# Nanobody recognition of the redox protein YtxJ

The target is YtxJ, a redox-active protein of the bacillithiol system from a Rhodothermaceae bacterium, and the sequence used may be one domain of it. The binder is a 122-residue nanobody.

Target sequence: MSYRSIDSTDGLQDALDQSQSEPIVLFKHSNTCDLSAMARQEMVTIDIPVFELVVQTARPLSNHIEAHFGIRHESPQVILLSEGKAIFNASHRGVTADNIHSAVSPLLAS

Starting nanobody: QVQLQESGGGLVQPGGSLRLSCSASGSISNFYIMGWYRQALGKQRELVANINIRGRIDYIDSVKGRFTISRDNAKNMVYLQMNSLKPEDTAVYFCNARRLRVRKSEPSGDYWGQGTQVTVSS

Backbone model:
């Protein structure tokens, strides 16, 4: 399990590479709002690897993620990656451990 | 309660082959990742090979082309076929299996075997 800050496309590539072996979460948040603080409290409780970025200090990376996956930027926002692909995303109050659990469940079926 | 048991280790000459097996006992059958790690005397434990439940395989460079990992999900088995063995492959080999655990409050899903010795010596 890991919880790691990223601020560059190199960090995103590490997340994409790790997603080939196991699901991972990209987590965008703002350090200036209560919704982001609540979302972060949810994210520290999960055991799936989390790659977080603070939008205020990693704006170019945030924009790149939006363009790369075709997922409109929101904050807070999670994007669940598996095999290099976004398989789930949620924003604002949807950033919860329960929603990530539900999104991961299909991957547990063999 | 999950227990991992390795077998198949031993003494072999350079160029020889060994096949390691690892069985998982217990009620849990859906390990997302299974794999092999090794620890040589005086070194840290290192990954050798992983295989996830969907068939994605990763090897360290030094064993590519010589080692083959496979798994039998129905039997909760993982195997490591080791060909063209070299003295630098000498180590204790550990089986590892991981459930995909979503919440930290859930029981641990990371399990290790006790290890099996592989010695490659002329």
């Amino acid at each position: 399990m890991s919880y790691r800050s990223i601020d560059s496309t190199d960090g995103l590539q590490d997340a994409l590479d790790q997603s080939q072996s196991e699901p991972i979460v990209l987590f965008k948040h703002s350090n200036t709002c209560d919704l982001s603080a609540m979302a972060r409290q949810e994210m520290v409780t999960i055991d799936i690897p989390v790659f977080e970025l603070v939008v205020q200090t990693a704006r170019p990376l945030s924009n790149h993620i939006e363009a790369h996956f075709g997922i409109r930027h929101e904050s807070p926002q999670v994007i669940l990656l598996s095999e290099g692909k976004a398989i789930f995303n949620a924003s604002h109050r949807g950033v919860t451990a329960d929603n990530i659990h539900s999104a991961v469940s299909p991957l547990l079926a063999s | 309660q999950v227990q991992l048991q390795e077998s198949g280790g031993g003494l072999v000459q350079p160029g020889g082959s060994l096949r390691l097996s690892c069985s998982a006992s217990g009620s849990i059958s859906n390990f997302y990742i299974m794999g092999w790690y090794r620890q040589a005397l005086g070194k840290q434990r290192e990954l050798v090979a992983n295989i996830n439940i969907r068939g994605r395989i990763d090897y360290i460079d030094s064993v590519k082309g010589r080692f083959t990992i496979s798994r039998d999900n129905a039997k909760n088995m993982v195997y490591l076929q080791m060909n063209s063995l070299k003295p630098e492959d000498t180590a204790v080999y550990f089986c590892n299996a991981r459930r995909l655990r979503v919440r930290k409050s859930e029981p641990s899903g990371d399990y290790w075997g006790q290890g099996t010795q592989v010695t490659v010596s002329s």

Residues are numbered sequentially along each chain, not by an antibody scheme. All structures and outcomes here are computed predictions, plausible but unverified by experiment.

The site combines helices and loops. On one side, target residues Q20 to P23 and the chain's tail face the nanobody's CDR1 and CDR2. On the other, CDR3 runs along target V44 to I48 and the helix bearing A97, D98, H101 and V104. Acidic side chains border a nonpolar patch formed by target P23, I48, V104 and L108.

## Round 1: R56->Y and D58->L

R56->Y and D58->L, placed in the starting design, favorably shift predicted binding. Both lie in CDR2. Binder R56 rests against target Q20, whereas the tyrosine covers both Q20 and S21, and binder N52 gains a hydrogen bond to the Q20 backbone. The leucine gives up the hydrogen bond from binder D58 to target S21 and makes no lasting contact. A broad ring may suit this polar surface better than a flexible arginine, though neither mutation is tested alone. Both are carried forward.

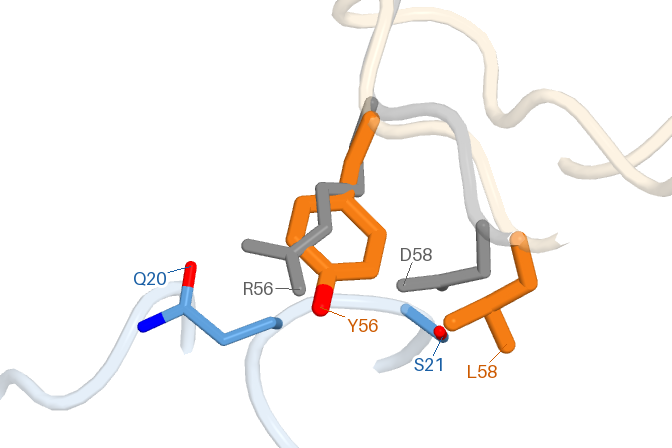
R56->Y and D58->L beside target Q20 and S21, with old side chains gray, new ones orange and target residues blue. Throughout, dashed lines are the polar contacts of just the one model drawn; the text follows the consensus of the predictions, so the two can differ.

## Round 2: L58->Y and R103->K

Here L58->Y and R103->K are examined. Predicted binding is greatly diminished, and the variant has no reliable placement on the target. Binder L58 has no stable contact to lose, but R103, in CDR3, lies against target A97 and forms a salt bridge with D98. Lysine keeps the charge without the flat guanidinium group, which may matter, although the tyrosine could also be responsible. Neither is kept.

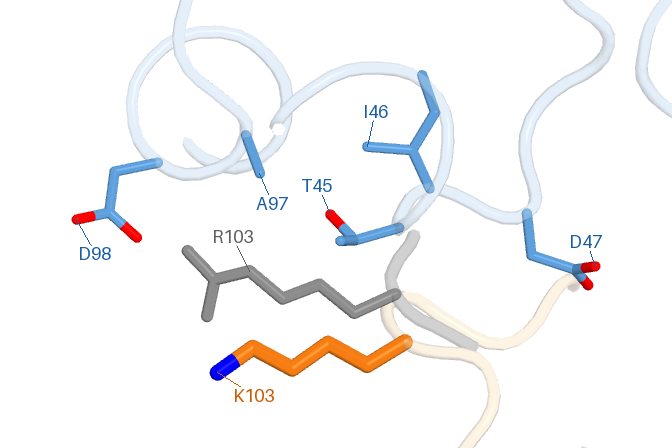
R103->K near target D47, A97 and D98.

## Round 3: I53->T and Y56->T

I53->T with Y56->T is likely, relative to the best design so far, highly detrimental to binding. In CDR2, I53 only grazes target L107, while Y56 covers target Q20 and S21. Threonine is smaller and more polar than isoleucine and lacks the reach of tyrosine, so both surfaces may be left uncovered. The modelled complex becomes uncertain, and the pair is dropped.

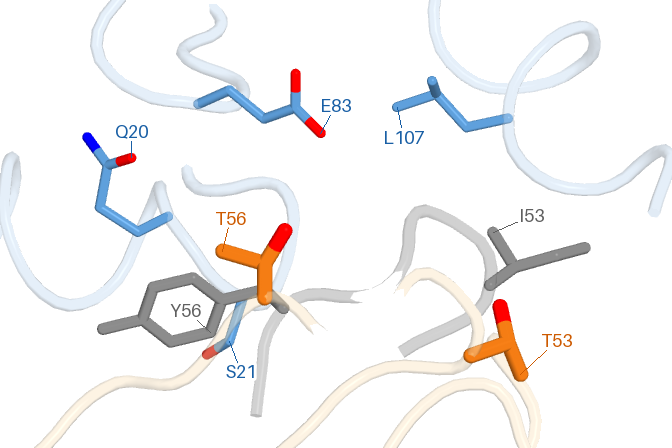
I53->T and Y56->T with target Q20, S21, E83 and L107.

## Round 4: I53->Y

I53->Y, placed in the best design so far, shifts predicted binding very unfavorably. No dependable complex emerges, and the isoleucine's slight contact with target L107 does not explain so large an effect. The ring may crowd the interface or disturb CDR2 itself. Isoleucine stays.

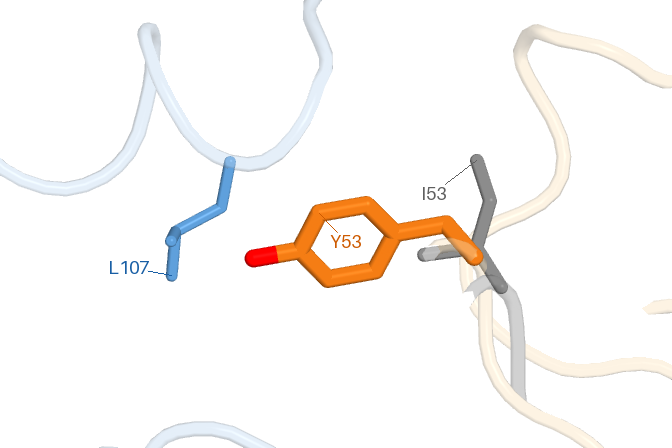
I53->Y next to target L107.

## Round 5: N52->D and R103->K

With N52->D and R103->K, modelled binding is sharply diminished. Binder N52, in CDR2, hydrogen-bonds to the backbone of target Q20 and S21. Aspartate has a similar shape, but cannot donate to backbone carbonyls and brings negative charge near target E22. The lysine again alters the binder's partner for target D98. Either could account for the lack of a credible pose, and both are discarded.

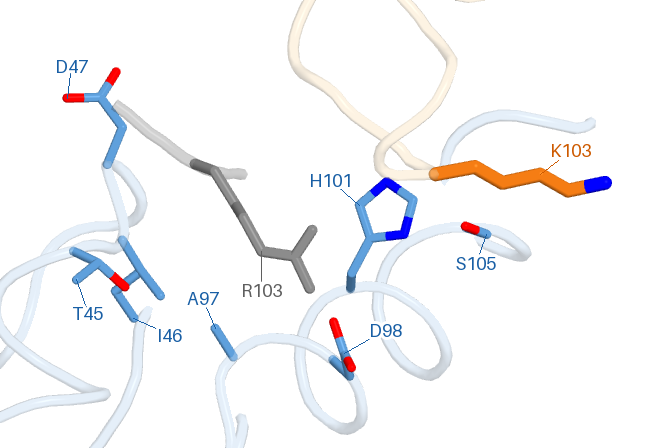
R103->K with target A97, D98 and H101.

## Round 6: K104->F

K104->F is likely to be severely detrimental to binding, compared with the best design so far. Binder K104, in CDR3, lies along target T45, I46 and D47, pairs backbone to backbone with T45, and hydrogen-bonds to the backbone of V44. Phenylalanine has neither a side-chain donor nor a positive charge to offer this polar, acidic edge, which plausibly explains why the pose becomes unreliable. Lysine is retained.

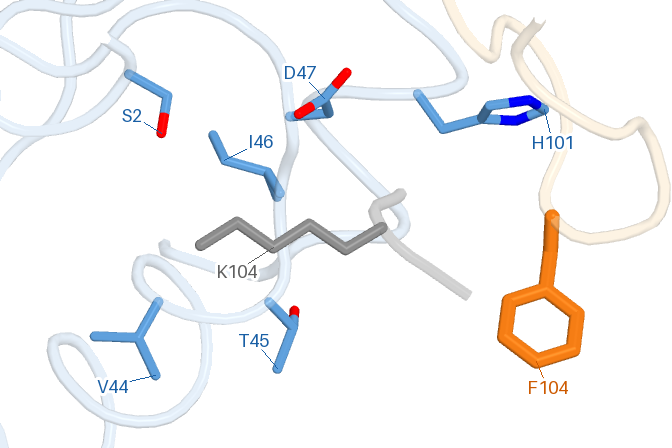
K104->F beside target V44, T45, I46 and D47.

## Round 7: S29->I and K104->R

S29->I and K104->R, introduced together, shift predicted binding very unfavorably. Binder S29, in CDR1, only brushes target L108, and isoleucine adds branched bulk there. Arginine preserves the charge of binder K104, but its wider tip may fit poorly against the target V44 backbone. Without a trustworthy structure the two effects cannot be separated, and neither mutation is adopted.

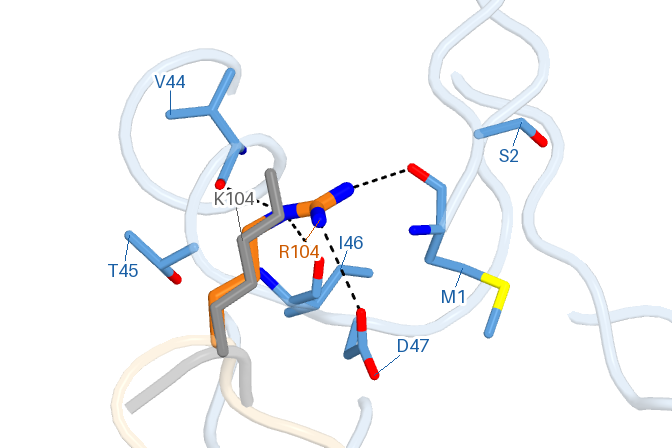
K104->R along target V44 to D47.

## Round 8: I53->L and L100->G

Here I53->L and L100->G are examined. Computed binding is greatly diminished, leaving no convincing pose. The first is a modest change of shape beside target L107. The second removes the CDR3 side chain that sits against target P23 and L108, probably exposing that nonpolar patch and loosening the loop. Glycine is the likelier cause, though it is not tested alone. Both are set aside.

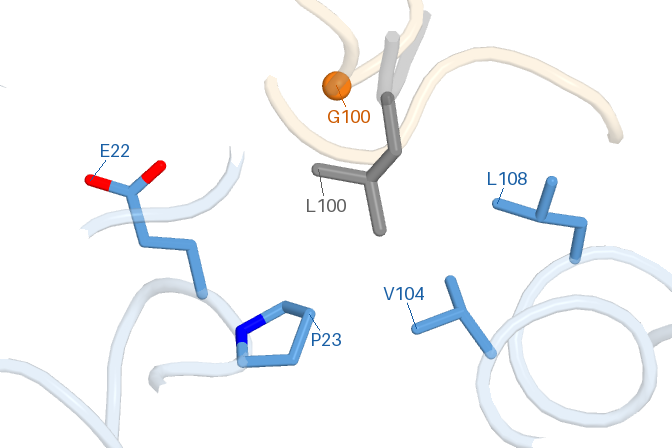
L100->G facing target P23, V104 and L108.

## Round 9: I53->V and R103->T

I53->V with R103->T is likely, relative to the best design so far, strongly detrimental to binding. Valine shortens a binder side chain that hardly reaches target L107. Threonine, short and neutral, cannot reproduce the salt bridge between binder R103 and target D98, which may be the greater loss. The nanobody finds no settled position, and the pair is not kept.

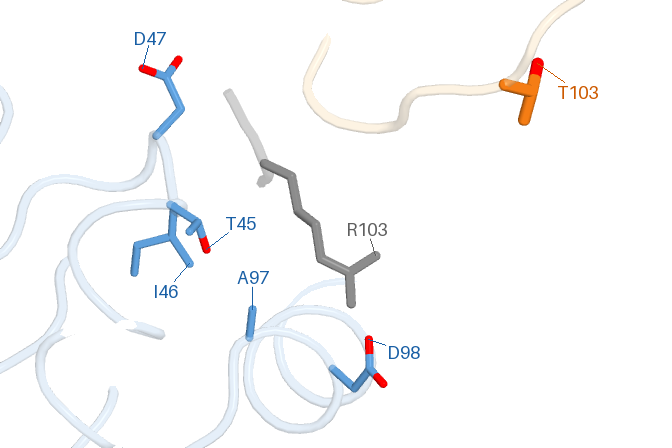
R103->T near target A97 and D98.

## Round 10: Y32->T and L100->V

Y32->T and L100->V, placed in the best design so far, move predicted binding far in the unfavorable direction. Binder Y32, in CDR1, lies against target E22, P23 and L107, while binder L100 meets P23 and L108. Both replacements are shorter and branch close to the backbone, so they probably strip cover from around the target proline. The pose is no longer dependable, and both are rejected.

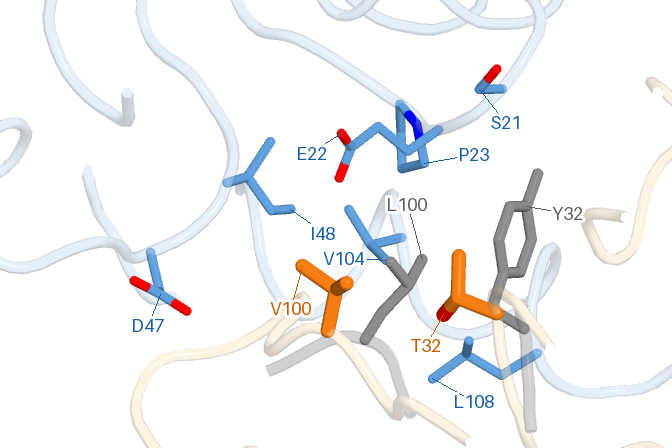
Y32->T and L100->V around target E22, P23 and L108.

## Round 11: I33->F

Here I33->F is examined. Predicted binding is greatly enhanced by it. The isoleucine, in CDR1, only skims target S21 and E22, whereas the phenylalanine rests against E22, whose methylene groups offer a surface for a ring.

Contacts also change farther away. Binder I53 now meets target A109, binder L100 takes over from V102 against target I48, and binder E106 gains a hydrogen bond to target H101. This suggests that the ring helps seat the whole nanobody. F33 is carried forward.

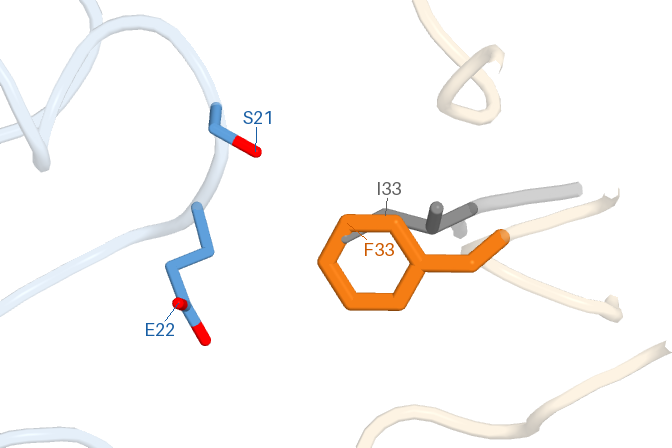
I33->F beside target S21 and E22.

## Round 12: Y56->S and R103->Q

Y56->S with R103->Q is likely to be highly detrimental to binding, relative to the best design so far. Where binder Y56 covers target Q20 and S21, serine makes only glancing contact with Q20. Glutamine loses the arginine's packing against target A97 and D98 and its salt bridge to D98, merely grazing target H101. The interface thins on both sides, consistent with a need for reach at binder 56 and reach and charge at 103. Neither is kept.

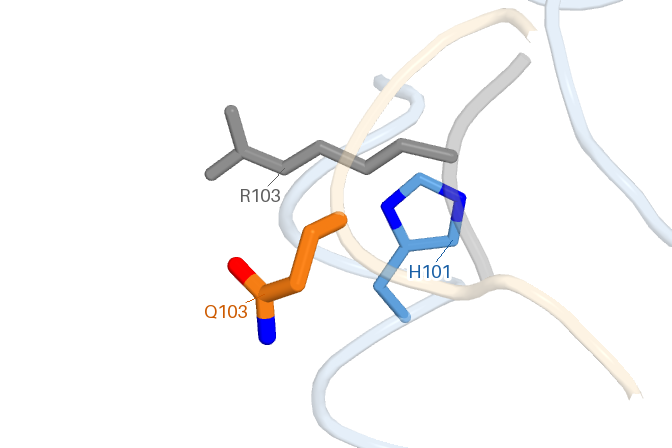
R103->Q near target H101.

## Round 13: K104->P and D110->E

K104->P and D110->E, placed in the best design so far, shift modelled binding very unfavorably. Both are in CDR3, where D110 has no persistent target contact. Proline removes the lysine's amino group and backbone NH and constrains the loop, probably disrupting the hydrogen bonds to target V44 and T45. No reliable complex is obtained, and both are dropped.

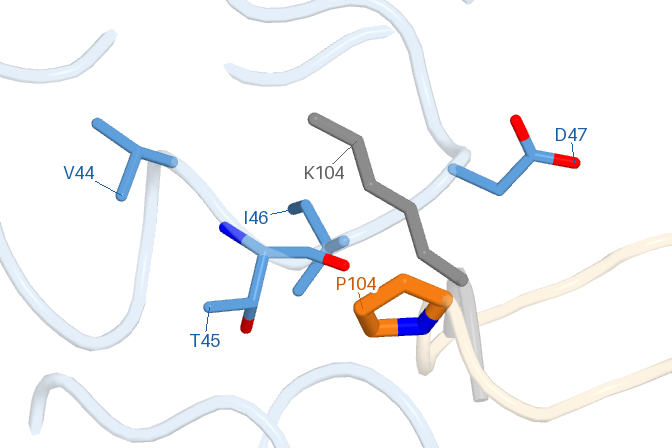
K104->P against target V44, T45, I46 and D47.

## Round 14: Y32->M and R101->M

With Y32->M and R101->M, expected binding is greatly diminished and the pose becomes uncertain. Binder Y32 now lies against target E22, P23 and L108, and a flexible methionine may cover them less well than a flat ring. In CDR3, methionine cannot replace the salt bridge from binder R101 to target D47. Either loss could be decisive, and both original residues stay.

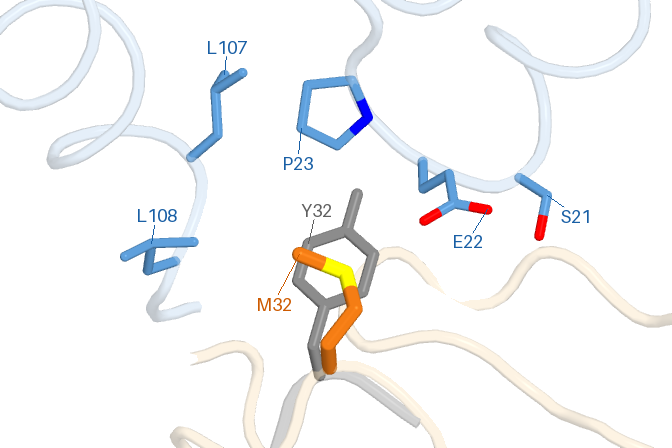
Y32->M with target E22, P23 and L108.

## Round 15: Y56->F and V102->R

Y56->F with V102->R is likely, relative to the best design so far, severely detrimental to binding. Phenylalanine keeps the ring facing target Q20 and S21 and loses only a hydroxyl. Binder V102 nestles against target H101 and V104 while its backbone pairs with target D47. A long, charged arginine may not fit there, making it the more probable reason that no credible pose remains. The pair is discarded.

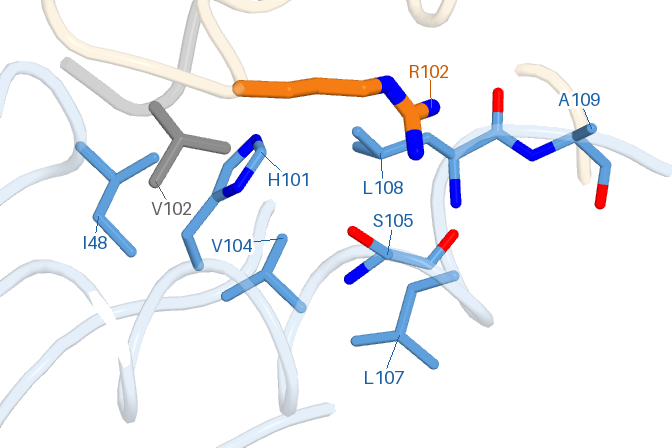
V102->R among target I48, H101, V104 and L108.

## Round 16: I57->A and L58->E

I57->A and L58->E, placed in the best design so far, favorably shift predicted binding. Binder position 57 makes no lasting target contact with either residue. At 58, a leucine that just brushes target S21 gives way to a glutamate that hydrogen-bonds to it, as the starting aspartate does. Binder Y32 gains a hydrogen bond to the S21 backbone. Binder R54 trades its salt bridge with target E83 for packing against target L107 and a hydrogen bond to its backbone. The glutamate offers the more direct explanation, but the credit cannot be divided. Both are kept.

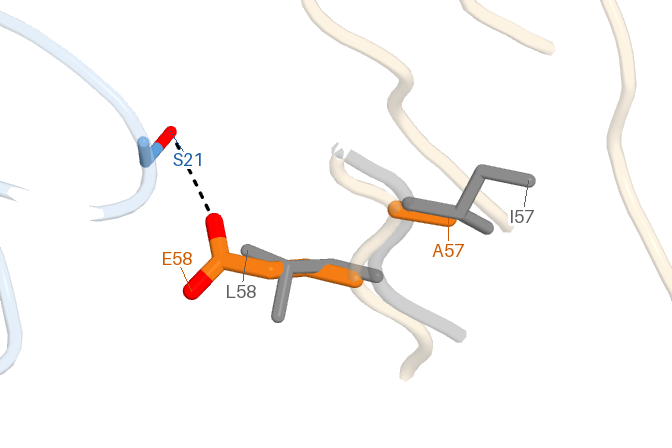
L58->E and I57->A near target S21.

## The resulting design

The best design overall carries I33->F, R56->Y, I57->A and D58->E. Its interface is modelled with confidence, and its predicted binding is far better than that of the starting nanobody.

Final nanobody: QVQLQESGGGLVQPGGSLRLSCSASGSISNFYFMGWYRQALGKQRELVANINIRGYAEYIDSVKGRFTISRDNAKNMVYLQMNSLKPEDTAVYFCNARRLRVRKSEPSGDYWGQGTQVTVSS

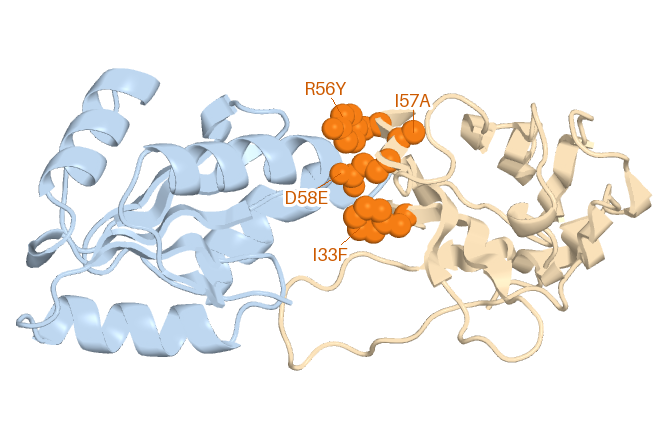
The final complex, with the target pale blue, the binder pale orange and side chains that differ from the start as orange spheres.

## What this target wants from a binder

Around target Q20 to P23, the predictions favor aromatic rings at binder 32, 33 and 56, with the clearest evidence for F33. Polar partners complete this side: binder N52 for the Q20 and S21 backbone, and E58 for S21. Binder I53 and R54 hold the target's tail, helped by hydrogen bonds from binder S29 and N73 to target S110.

In CDR3, they favor keeping the nonpolar L100 and V102 against the target's hydrophobic patch, with the binder's R101 facing target D47, R103 facing D98, and K104 following the backbone of V44 and T45.

The clearest things to avoid are tyrosine at binder 53 and phenylalanine at 104, each predicted to be very harmful alone. Shrinking the contacting side chains, removing CDR3's positive charges, and even exchanging lysine and arginine also fare poorly in the model, but only in paired mutations, so those cautions are less certain.